# Nanobody mutations against a Mut7-C RNAse domain-containing protein

The target is a Mut7-C RNAse domain-containing protein: MKFLTDAMFGKLTRFLRIFGYDTIYADELESYFHISPVPDDKLLEYAIKDNRIIITRDYPFCEKAKNRCIYLDGEGVYNYLKQLKDKLHLNYNFSFAHSRCSVCNSELKKVQNKESVKNEVKGETYKTFDEFYRCVNKNCNRIFWRGSHIERILNKLIEKQLNFETKRKSED

The starting nanobody, numbered sequentially along its chain: QLQLVESGGGLVQAGGSMRLSCAASGSVPVFYSGWHRQAPGKQRELVAAIVGGYIVYDDSVKGRFTISRDNTKNTVYLQMNSLKVEDTAVYYCARYTGVRPGDIYWGQGTQVTVSS

Predicted starting complex, target first:
Amino acid sequence: MKFLTDAMFGKLTRFLRIFGYDTIYADELESYFHISPVPDDKLLEYAIKDNRIIITRDYPFCEKAKNRCIYLDGEGVYNYLKQLKDKLHLNYNFSFAHSRCSVCNSELKKVQNKESVKNEVKGETYKTFDEFYRCVNKNCNRIFWRGSHIERILNKLIEKQLNFETKRKSED
Amino acid sequence: QLQLVESGGGLVQAGGSMRLSCAASGSVPVFYSGWHRQAPGKQRELVAAIVGGYIVYDDSVKGRFTISRDNTKNTVYLQMNSLKVEDTAVYYCARYTGVRPGDIYWGQGTQVTVSS
């Protein structure tokens, strides 16, 4: 399931990408259209062409987008994730094999040789973690690992009853 | 106002097949078309849905059930194969526009009973 999030959903965009959902953020289309801010008509045109569900808090825009839009109420990324789970039946199972780059939406590739990233991460991170993943987009090239940030997100999802603790075999 | 009518339920032996239909009697943009079921003493749960042109299945029915839509007849179908006794429930059709909050439309339900 592919998404286009409006400018109010920067944090939601990053979370959806972490969980493997292909998500374009509206501000990223400013360079594509050479317009700032991107008008609603251009966002809708892009979403139709690329077969994306629009996520917005702009009720007039959602009315214009009709059957291609979902409207989200309230505040907070975990509140938004709950609404998307309830309305779209999304799941929030984390795996780097299916995750996307939270920064640029590109795919991630497992780093085959840990030593290749030794000088690209902090020494304590390099020593602590055995598995690293790299964004395939050469203009982004970021490195990811299952650190405390990911664990905090997963623990918060369990606390909010958006996910449940898995038994040992699927952890890590 | 949108009205939804389910049909095609009944009694079937385990391992059998059945097709449910949900006809809509109104004109409304279709963002969500879904099937839910409620077994005795349980809460209503998702079976299958078409959401913004994407298809979602509950894991318990994946590979056995197929959701489809005929827009010319304004009708949504659920093909159920390899039926199990655990599939016994009242099956409900649901529609949601996605535009206006709280506008979920439900059918009256059709009983599906799977005998061993």
């Amino acid at each position: 399931m592919k998404f286009l999030t409006d400018a109010m959903f920067g944090k939601l965009t990053r979370f959806l990408r972490i969980f493997g959902y292909d998500t374009i953020y509206a501000d990223e289309l400013e360079s594509y259209f050479h317009i700032s801010p991107v008008p609603d008509d251009k966002l809708l045109e892009y979403a139709i062409k690329d077969n994306r569900i629009i996520i917005t808090r702009d009720y007039p825009f959602c009315e214009k987008a009709k059957n291609r839009c979902i409207y989200l109420d309230g505040e907070g990324v975990y509140n938004y994730l709950k609404q998307l789970k309830d309305k779209l039946h999304l799941n929030y199972n984390f795996s780097f094999a299916h995750s996307r780059c939270s920064v640029c939406n590109s795919e991630l590739k497992k780093v085959q040789n840990k030593e290749s990233v030794k000088n690209e991460v902090k020494g304590e991170t390099y020593k602590t973690f055995d598995e690293f993943y790299r964004c395939v987009n050469k203009n982004c090239n970021r490195i990811f690992w299952r650190g405390s940030h990911i664990e905090r997100i997963l623990n918060k999802l369990i606390e909010k009853q958006l996910n449940f603790e898995t038994k040992r075999k699927s952890e890590d | 106002q949108l009205q939804l009518v389910e049909s095609g339920g009944g009694l079937v032996q385990a391992g059998g097949s059945m097709r449910l239909s949900c006809a809509a009697s109104g004109s409304v943009p279709v963002f969500y078309s879904g099937w839910h079921r409620q077994a005795p003493g349980k809460q209503r749960e998702l079976v299958a849905a078409i959401v913004g042109g994407y298809i979602v299945y509950d894991d318990s029915v994946k590979g056995r059930f197929t959701i489809s839509r005929d827009n010319t007849k304004n009708t949504v179908y659920l093909q159920m194969n390899s039926l199990k006794v655990e599939d016994t429930a009242v099956y409900y059709c649901a529609r949601y526009t996605g535009v206006r909050p709280g506008d979920i439309y439900w059918g009256q339900g059709t009983q599906v009973t799977v005998s061993s």

All structures and rankings here come from computation, and none is a measurement.

## Y54->M + Y96->D

Combining Y54->M in CDR2 with Y96->D in CDR3 gives a large predicted loss. Binder Y54 originally rests against target M1 and I53 and hydrogen-bonds to the backbone of K2 and N51, while binder Y96 lies against target K87. The candidate has no reliable modelled placement. Losing either ring, or the Y54 hydroxyl, could be responsible.

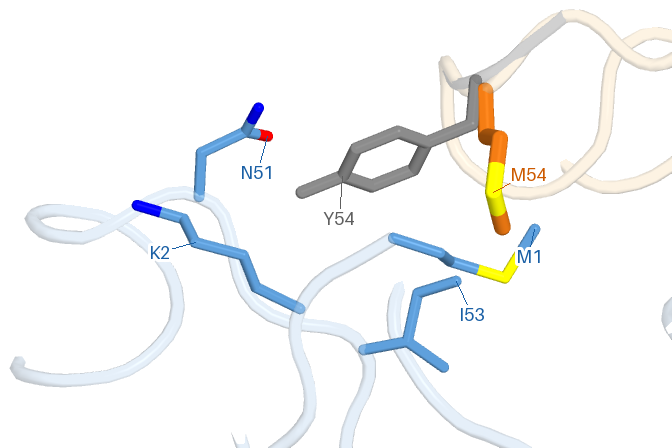
Y54->M is overlaid on the earlier pose near target M1, K2, N51 and I53, with the old side chain gray, the new one orange and target residues blue. Only one of the repeated predictions is pictured each time, with dashes for its possible hydrogen bonds; some don't hold up in repeat predictions, and the text doesn't count them.

## V51->R + T97->W

With V51->R in CDR2 and T97->W in CDR3, the candidate ranks far lower than the start. Binder V51 sits against target L88, and binder T97 only grazes target K66. Both replacements are much bulkier, and arginine brings charge to a hydrophobic contact. Either could disturb the fit, but no dependable complex emerges to show how.

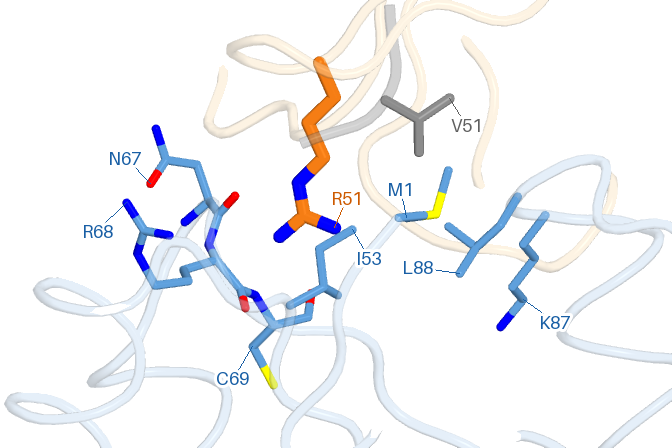
V51->R is laid onto the earlier pose among target residues including M1, I53 and L88.

## V30->N

The CDR1 mutation V30->N brings a predicted gain and is carried forward. Valine only brushes target N67, whereas the asparagine forms a hydrogen bond to it through the binder backbone. The benefit may therefore come from a shift in the loop rather than from the amide side chain directly.

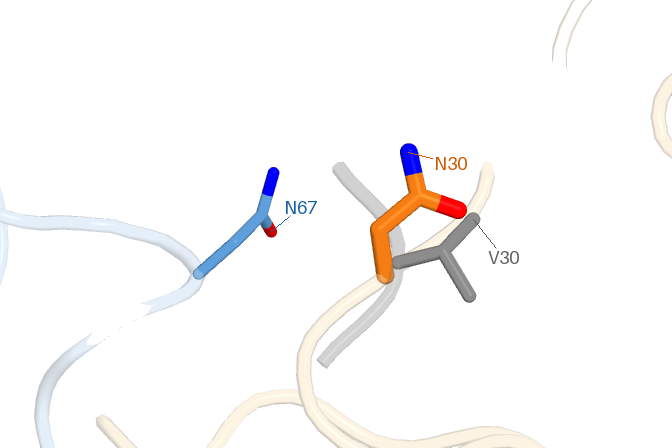
V30->N appears beside target N67.

## Y32->V

Predicted affinity decreases sharply with Y32->V in CDR1. The tyrosine leans on target H89 and hydrogen-bonds to it, and the valine candidate cannot be placed with confidence. A shorter side chain without a hydroxyl may give up support that the loop needs in this particular sequence.

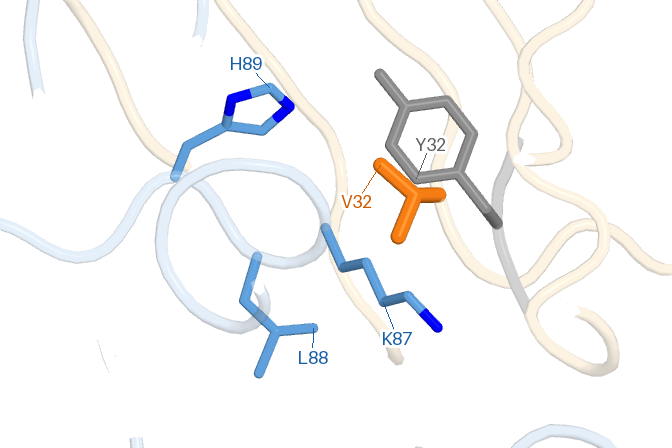
Y32->V is shown with target K87, L88 and H89.

## F31->L + G53->D

Pairing F31->L in CDR1 with G53->D in CDR2 ranks higher and becomes the best design so far. Binder F31 touches target I53, N67, C69, I70 and L88, and the smaller leucine keeps the strand residues I53 and I70. Where glycine has no stable partner, binder D53 forms a salt bridge with target R68. Binder P29 also gains contact with target K66, and binder V51 with target M1. The charge pair is a plausible contributor, though neither mutation is tested alone.

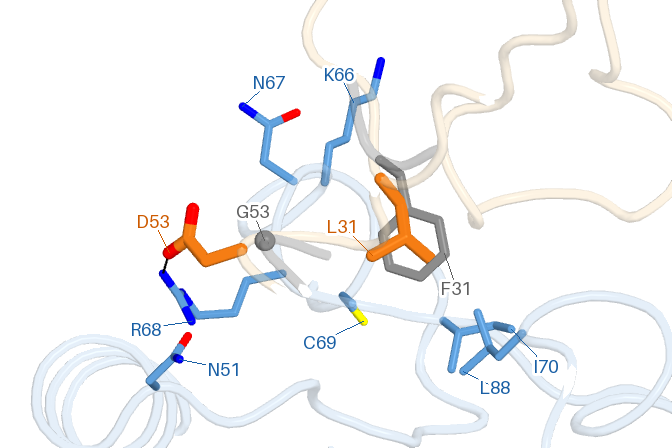
F31->L + G53->D is shown near target residues including R68, I70 and L88.

## L31->F + Y96->E

A large predicted loss follows L31->F + Y96->E. In the best design so far, binder L31 meets target I53 and I70, while binder Y96 lies along target K87 and hydrogen-bonds to its backbone. The candidate's position is unresolved. Since phenylalanine fits at position 31 in earlier designs, suspicion falls on glutamate, whose charge may be a poor substitute for the ring even beside a lysine.

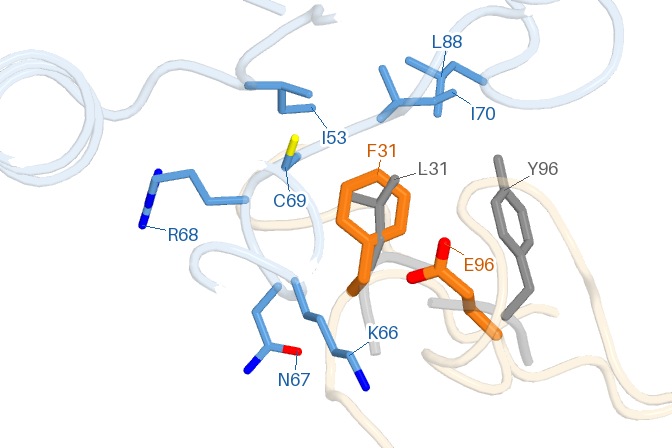
L31->F + Y96->E is overlaid on the earlier pose near target I53, I70 and L88.

## L31->I

On its own, L31->I ranks far lower. Leucine nestles against target I53 and I70, but the isoleucine candidate yields no trustworthy arrangement. The two side chains have the same size and similar hydrophobicity, which suggests that shape matters here: isoleucine branches closer to the backbone.

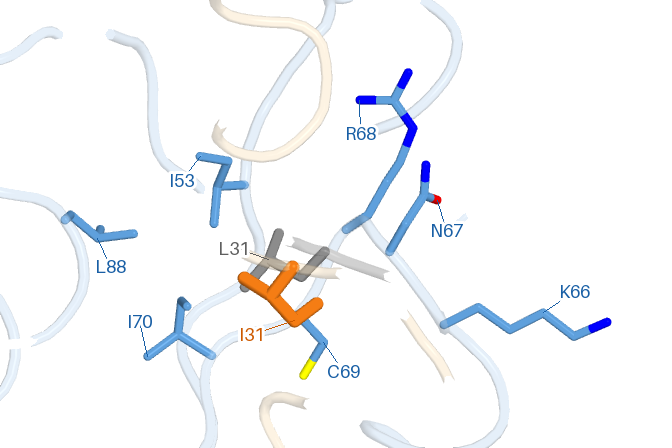
L31->I is drawn among target residues including I53, I70 and L88.

## Y54->F + R100->W

Y54->F in CDR2 with R100->W in CDR3 greatly decreases predicted affinity. Phenylalanine still lies against target M1, N51 and I53 and also touches K2, but the hydrogen bonds to the K2 and N51 backbone disappear. Binder R100 only skims target Y59, whereas tryptophan reaches target Y71 and D73. The missing hydroxyl is a likely cost, although tryptophan may contribute too.

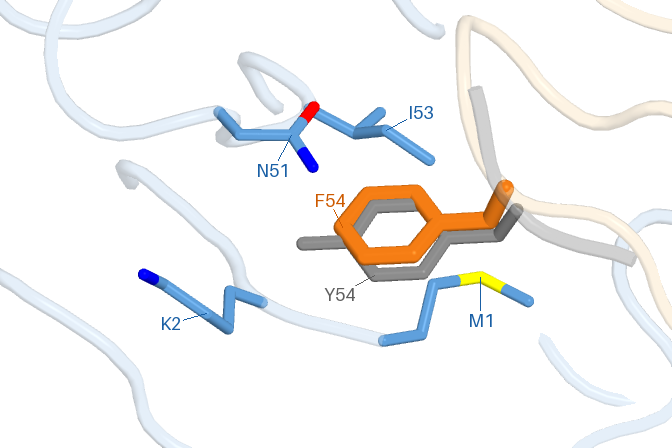
Y54->F is shown against target M1, K2, N51 and I53.

## L31->Y + Y32->D

The candidate carrying L31->Y + Y32->D ranks far lower. Binder position 31 loses target I53 and I70, and binder position 32 loses target H89. The nanobody adopts a different pose in which neither new residue has a lasting partner. Added bulk and a neighbouring charge may together displace CDR1.

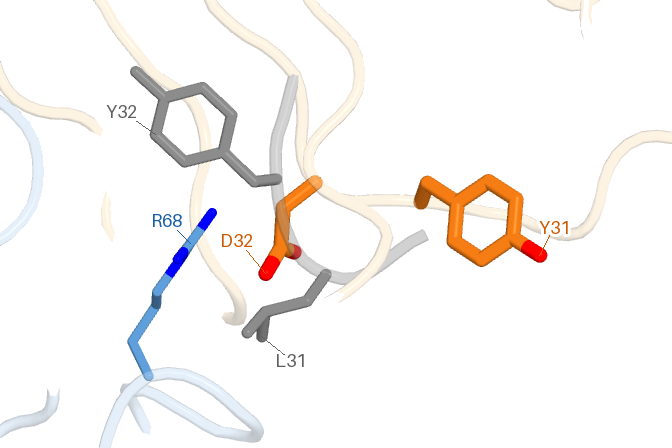
L31->Y + Y32->D is shown near target R68, with the old binder laid onto the new pose.

## Y32->R + R100->K

Y32->R + R100->K produces a large predicted loss. The mutations replace the tyrosine bonded to target H89 and an arginine that only brushes target Y59, and the resulting complex is too uncertain to read. Lysine conserves the charge at a marginal contact, so the change at binder position 32 seems the likelier cause.

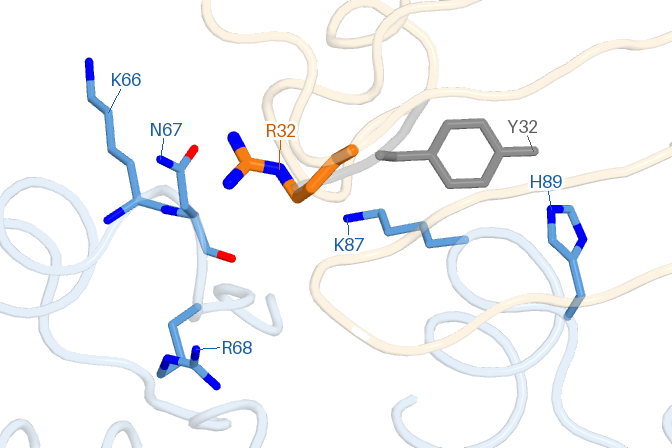
Y32->R is placed on the earlier pose near target R68, K87 and H89.

## Y32->M + Y54->R

Predicted affinity falls steeply with Y32->M + Y54->R. Methionine cannot reproduce the tyrosine's hydrogen bond to target H89, and arginine puts a flexible, charged chain where a ring covers target M1, N51 and I53. No convincing binding mode is found, and the two effects cannot be separated.

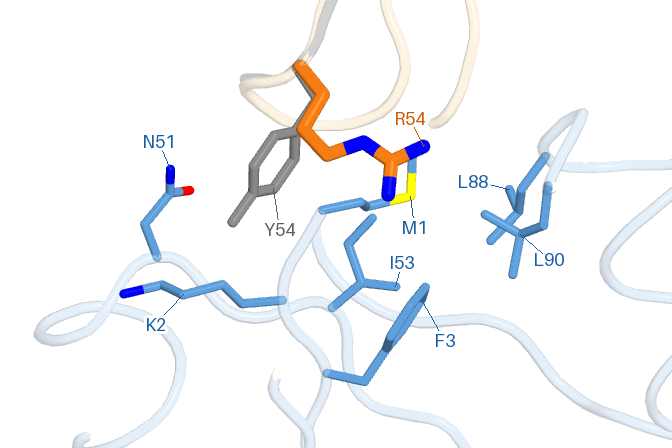
Y54->R is overlaid on the earlier pose near target M1, K2, N51 and I53.

## Y54->L

The single mutation Y54->L ranks far lower. Tyrosine both covers target M1, N51 and I53 and bonds to the target backbone, while the leucine candidate has no reliable placement. Hydrophobicity alone appears insufficient here, consistent with the paired candidates carrying methionine, phenylalanine or arginine.

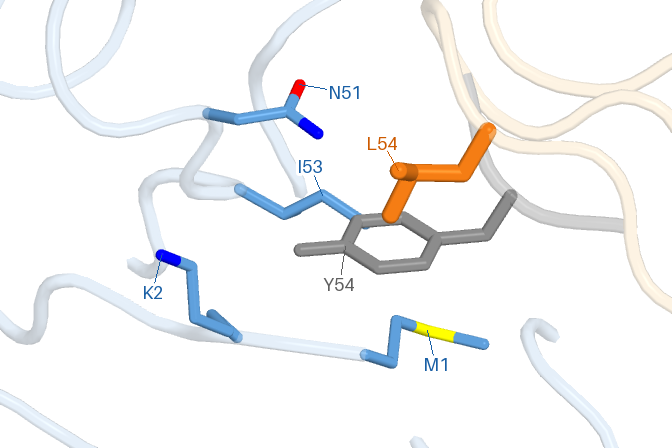
Y54->L appears with target M1, K2, N51 and I53.

## N30->V + Y32->V

Together, N30->V and Y32->V give a predicted gain, and both are carried forward. Binder position 30, back to its starting valine, grazes target N67 before and after. Binder V32 gives up the hydrogen bond to target H89 and only lightly touches K87, L88 and H89. Binder L31 now reaches target R68 and L88, and binder Y96 gains target I70 while losing its bond to the K87 backbone.

Y32->V is a large predicted loss in the earlier background of binder N30, F31 and G53, so its effect depends on context. Here the smaller side chain may let its neighbours settle more closely against the target.

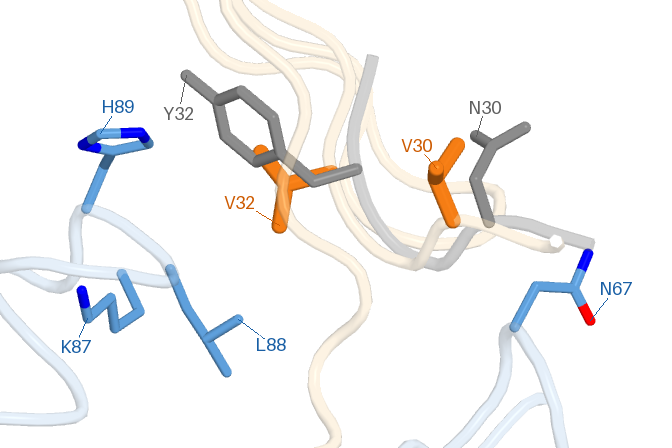
N30->V + Y32->V is shown with target N67, K87, L88 and H89.

## L31->F + Y96->E, with binder V32

Repeated on the new background, L31->F + Y96->E again ranks far lower. It removes the leucine contacting target R68, I70 and L88 and the tyrosine spanning target I70 and K87. No credible complex remains, perhaps because both of these supports around I70 change at once.

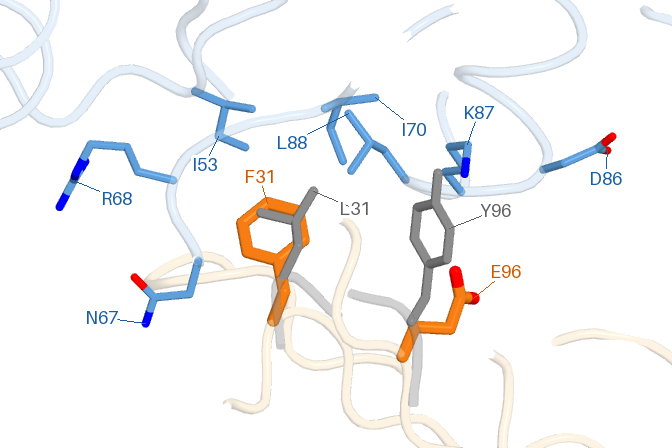
L31->F + Y96->E is drawn near target residues including R68, I70, K87 and L88.

## L31->Y + G98->V

L31->Y with the CDR3 mutation G98->V causes a large predicted loss. Tyrosine meets target N67 in place of R68, I70 and L88. Binder G98 has a backbone-to-backbone hydrogen bond with target strand residue Y71, which valine exchanges for a faint touch on C62. Binder P29, Y96 and I104 also lose target K66, I70 and K87, respectively, suggesting that the extra bulk unsettles both loops.

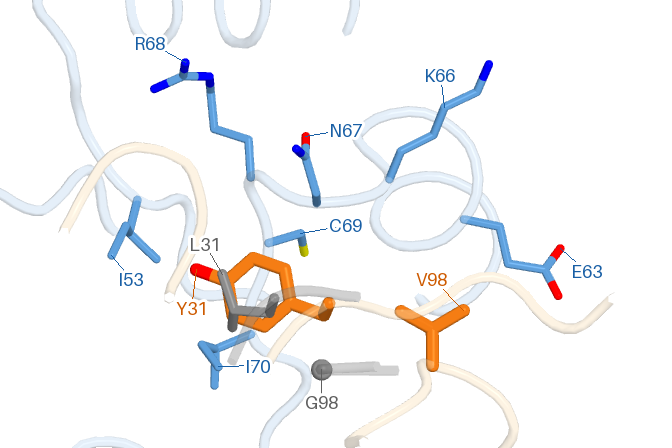
L31->Y + G98->V appears near target residues including K66, N67, R68 and I70.

## G98->Y

Predicted affinity decreases with G98->Y. The ring finds contacts with target C62, E63 and K66, but the backbone bond to target Y71 is gone, and binder I104 leaves target K87. Glycine probably allows a close approach to the strand that neither tyrosine nor valine permits.

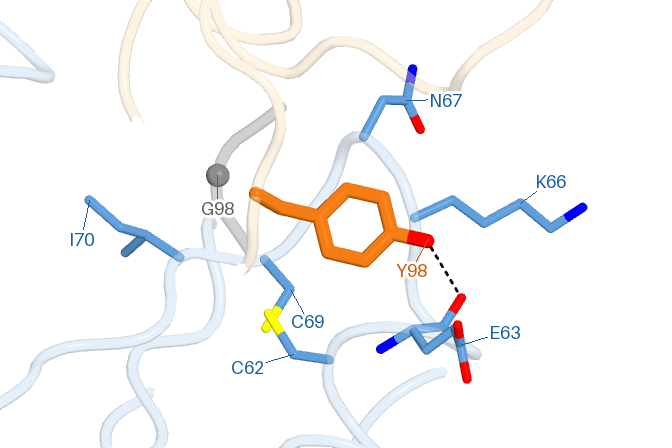
G98->Y is shown with target residues including C62, E63 and K66.

## V30->L

V30->L leaves the ranking essentially unchanged, so valine stays. Both side chains make only glancing contact with target N67, and the extra carbon apparently finds nothing to engage.

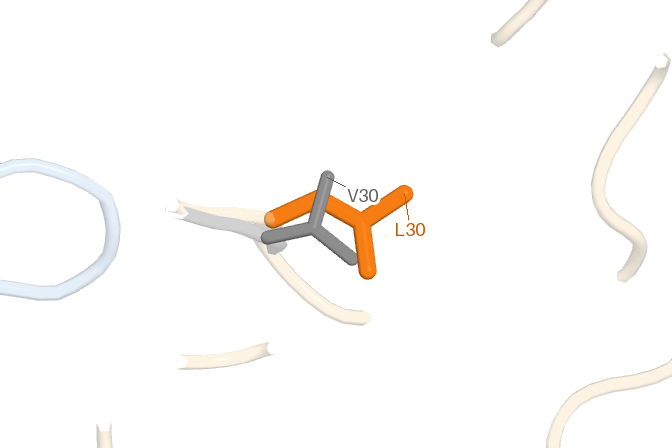
V30->L is shown with no target residue close enough to draw.

## L31->I + Y96->E

For L31->I + Y96->E, the predicted loss is large. Isoleucine keeps target R68 and I70 and adds N67 and C69, but loses L88. Glutamate merely skims target D86 and K87, where tyrosine rests on I70 and K87, and binder I104 also loses target K87. Both mutations may contribute, given the earlier result for isoleucine alone and the lost aromatic packing.

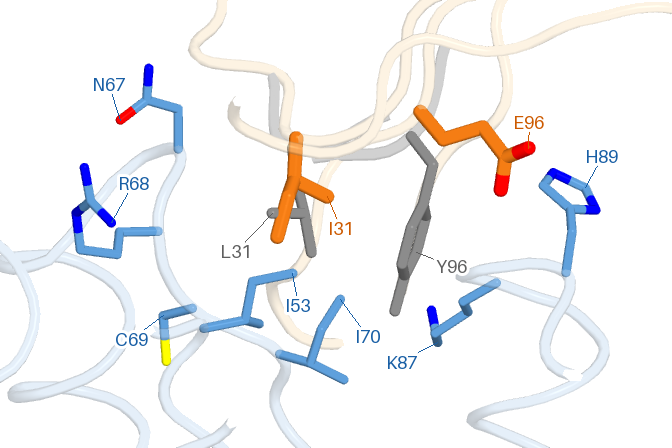
L31->I + Y96->E is drawn near target residues including N67, R68, I70 and K87.

## The final design and what the target favors

The best design overall carries F31->L + Y32->V + G53->D and ranks far higher than the start, with a confidently predicted interface.

Its sequence: QLQLVESGGGLVQAGGSMRLSCAASGSVPVLVSGWHRQAPGKQRELVAAIVGDYIVYDDSVKGRFTISRDNTKNTVYLQMNSLKVEDTAVYYCARYTGVRPGDIYWGQGTQVTVSS

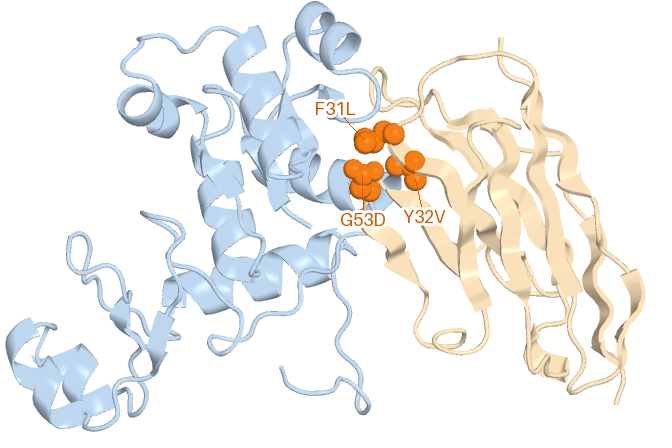
The final complex shows the target in pale blue, the binder in pale orange and the side chains that differ from the start as orange spheres.

The predictions favor leucine at binder position 31, against target R68, I70 and L88, and tyrosine at binder position 54, whose ring and hydroxyl engage target M1, K2 and N51. They also favor glycine at binder position 98, where the backbone bonds to target Y71. Single mutations support each of these choices.

Evidence from paired mutations is less direct. It points to an acidic residue at binder position 53 opposite target R68, a compact hydrophobic one at binder position 51 against target M1 and L88, and tyrosine at binder position 96 across target I70 and K87. Binder position 30 accepts valine or leucine, while valine at position 32 is favored only alongside binder V30, L31 and D53 among the backgrounds tried.

On the binder, the predictions argue against isoleucine or a return to aromatics at 31, replacing the tyrosine at 54 and adding a bulky side chain at 98. Candidates with charge at 32 or 51, or an acid at 96, also rank far lower, though always in company with another mutation.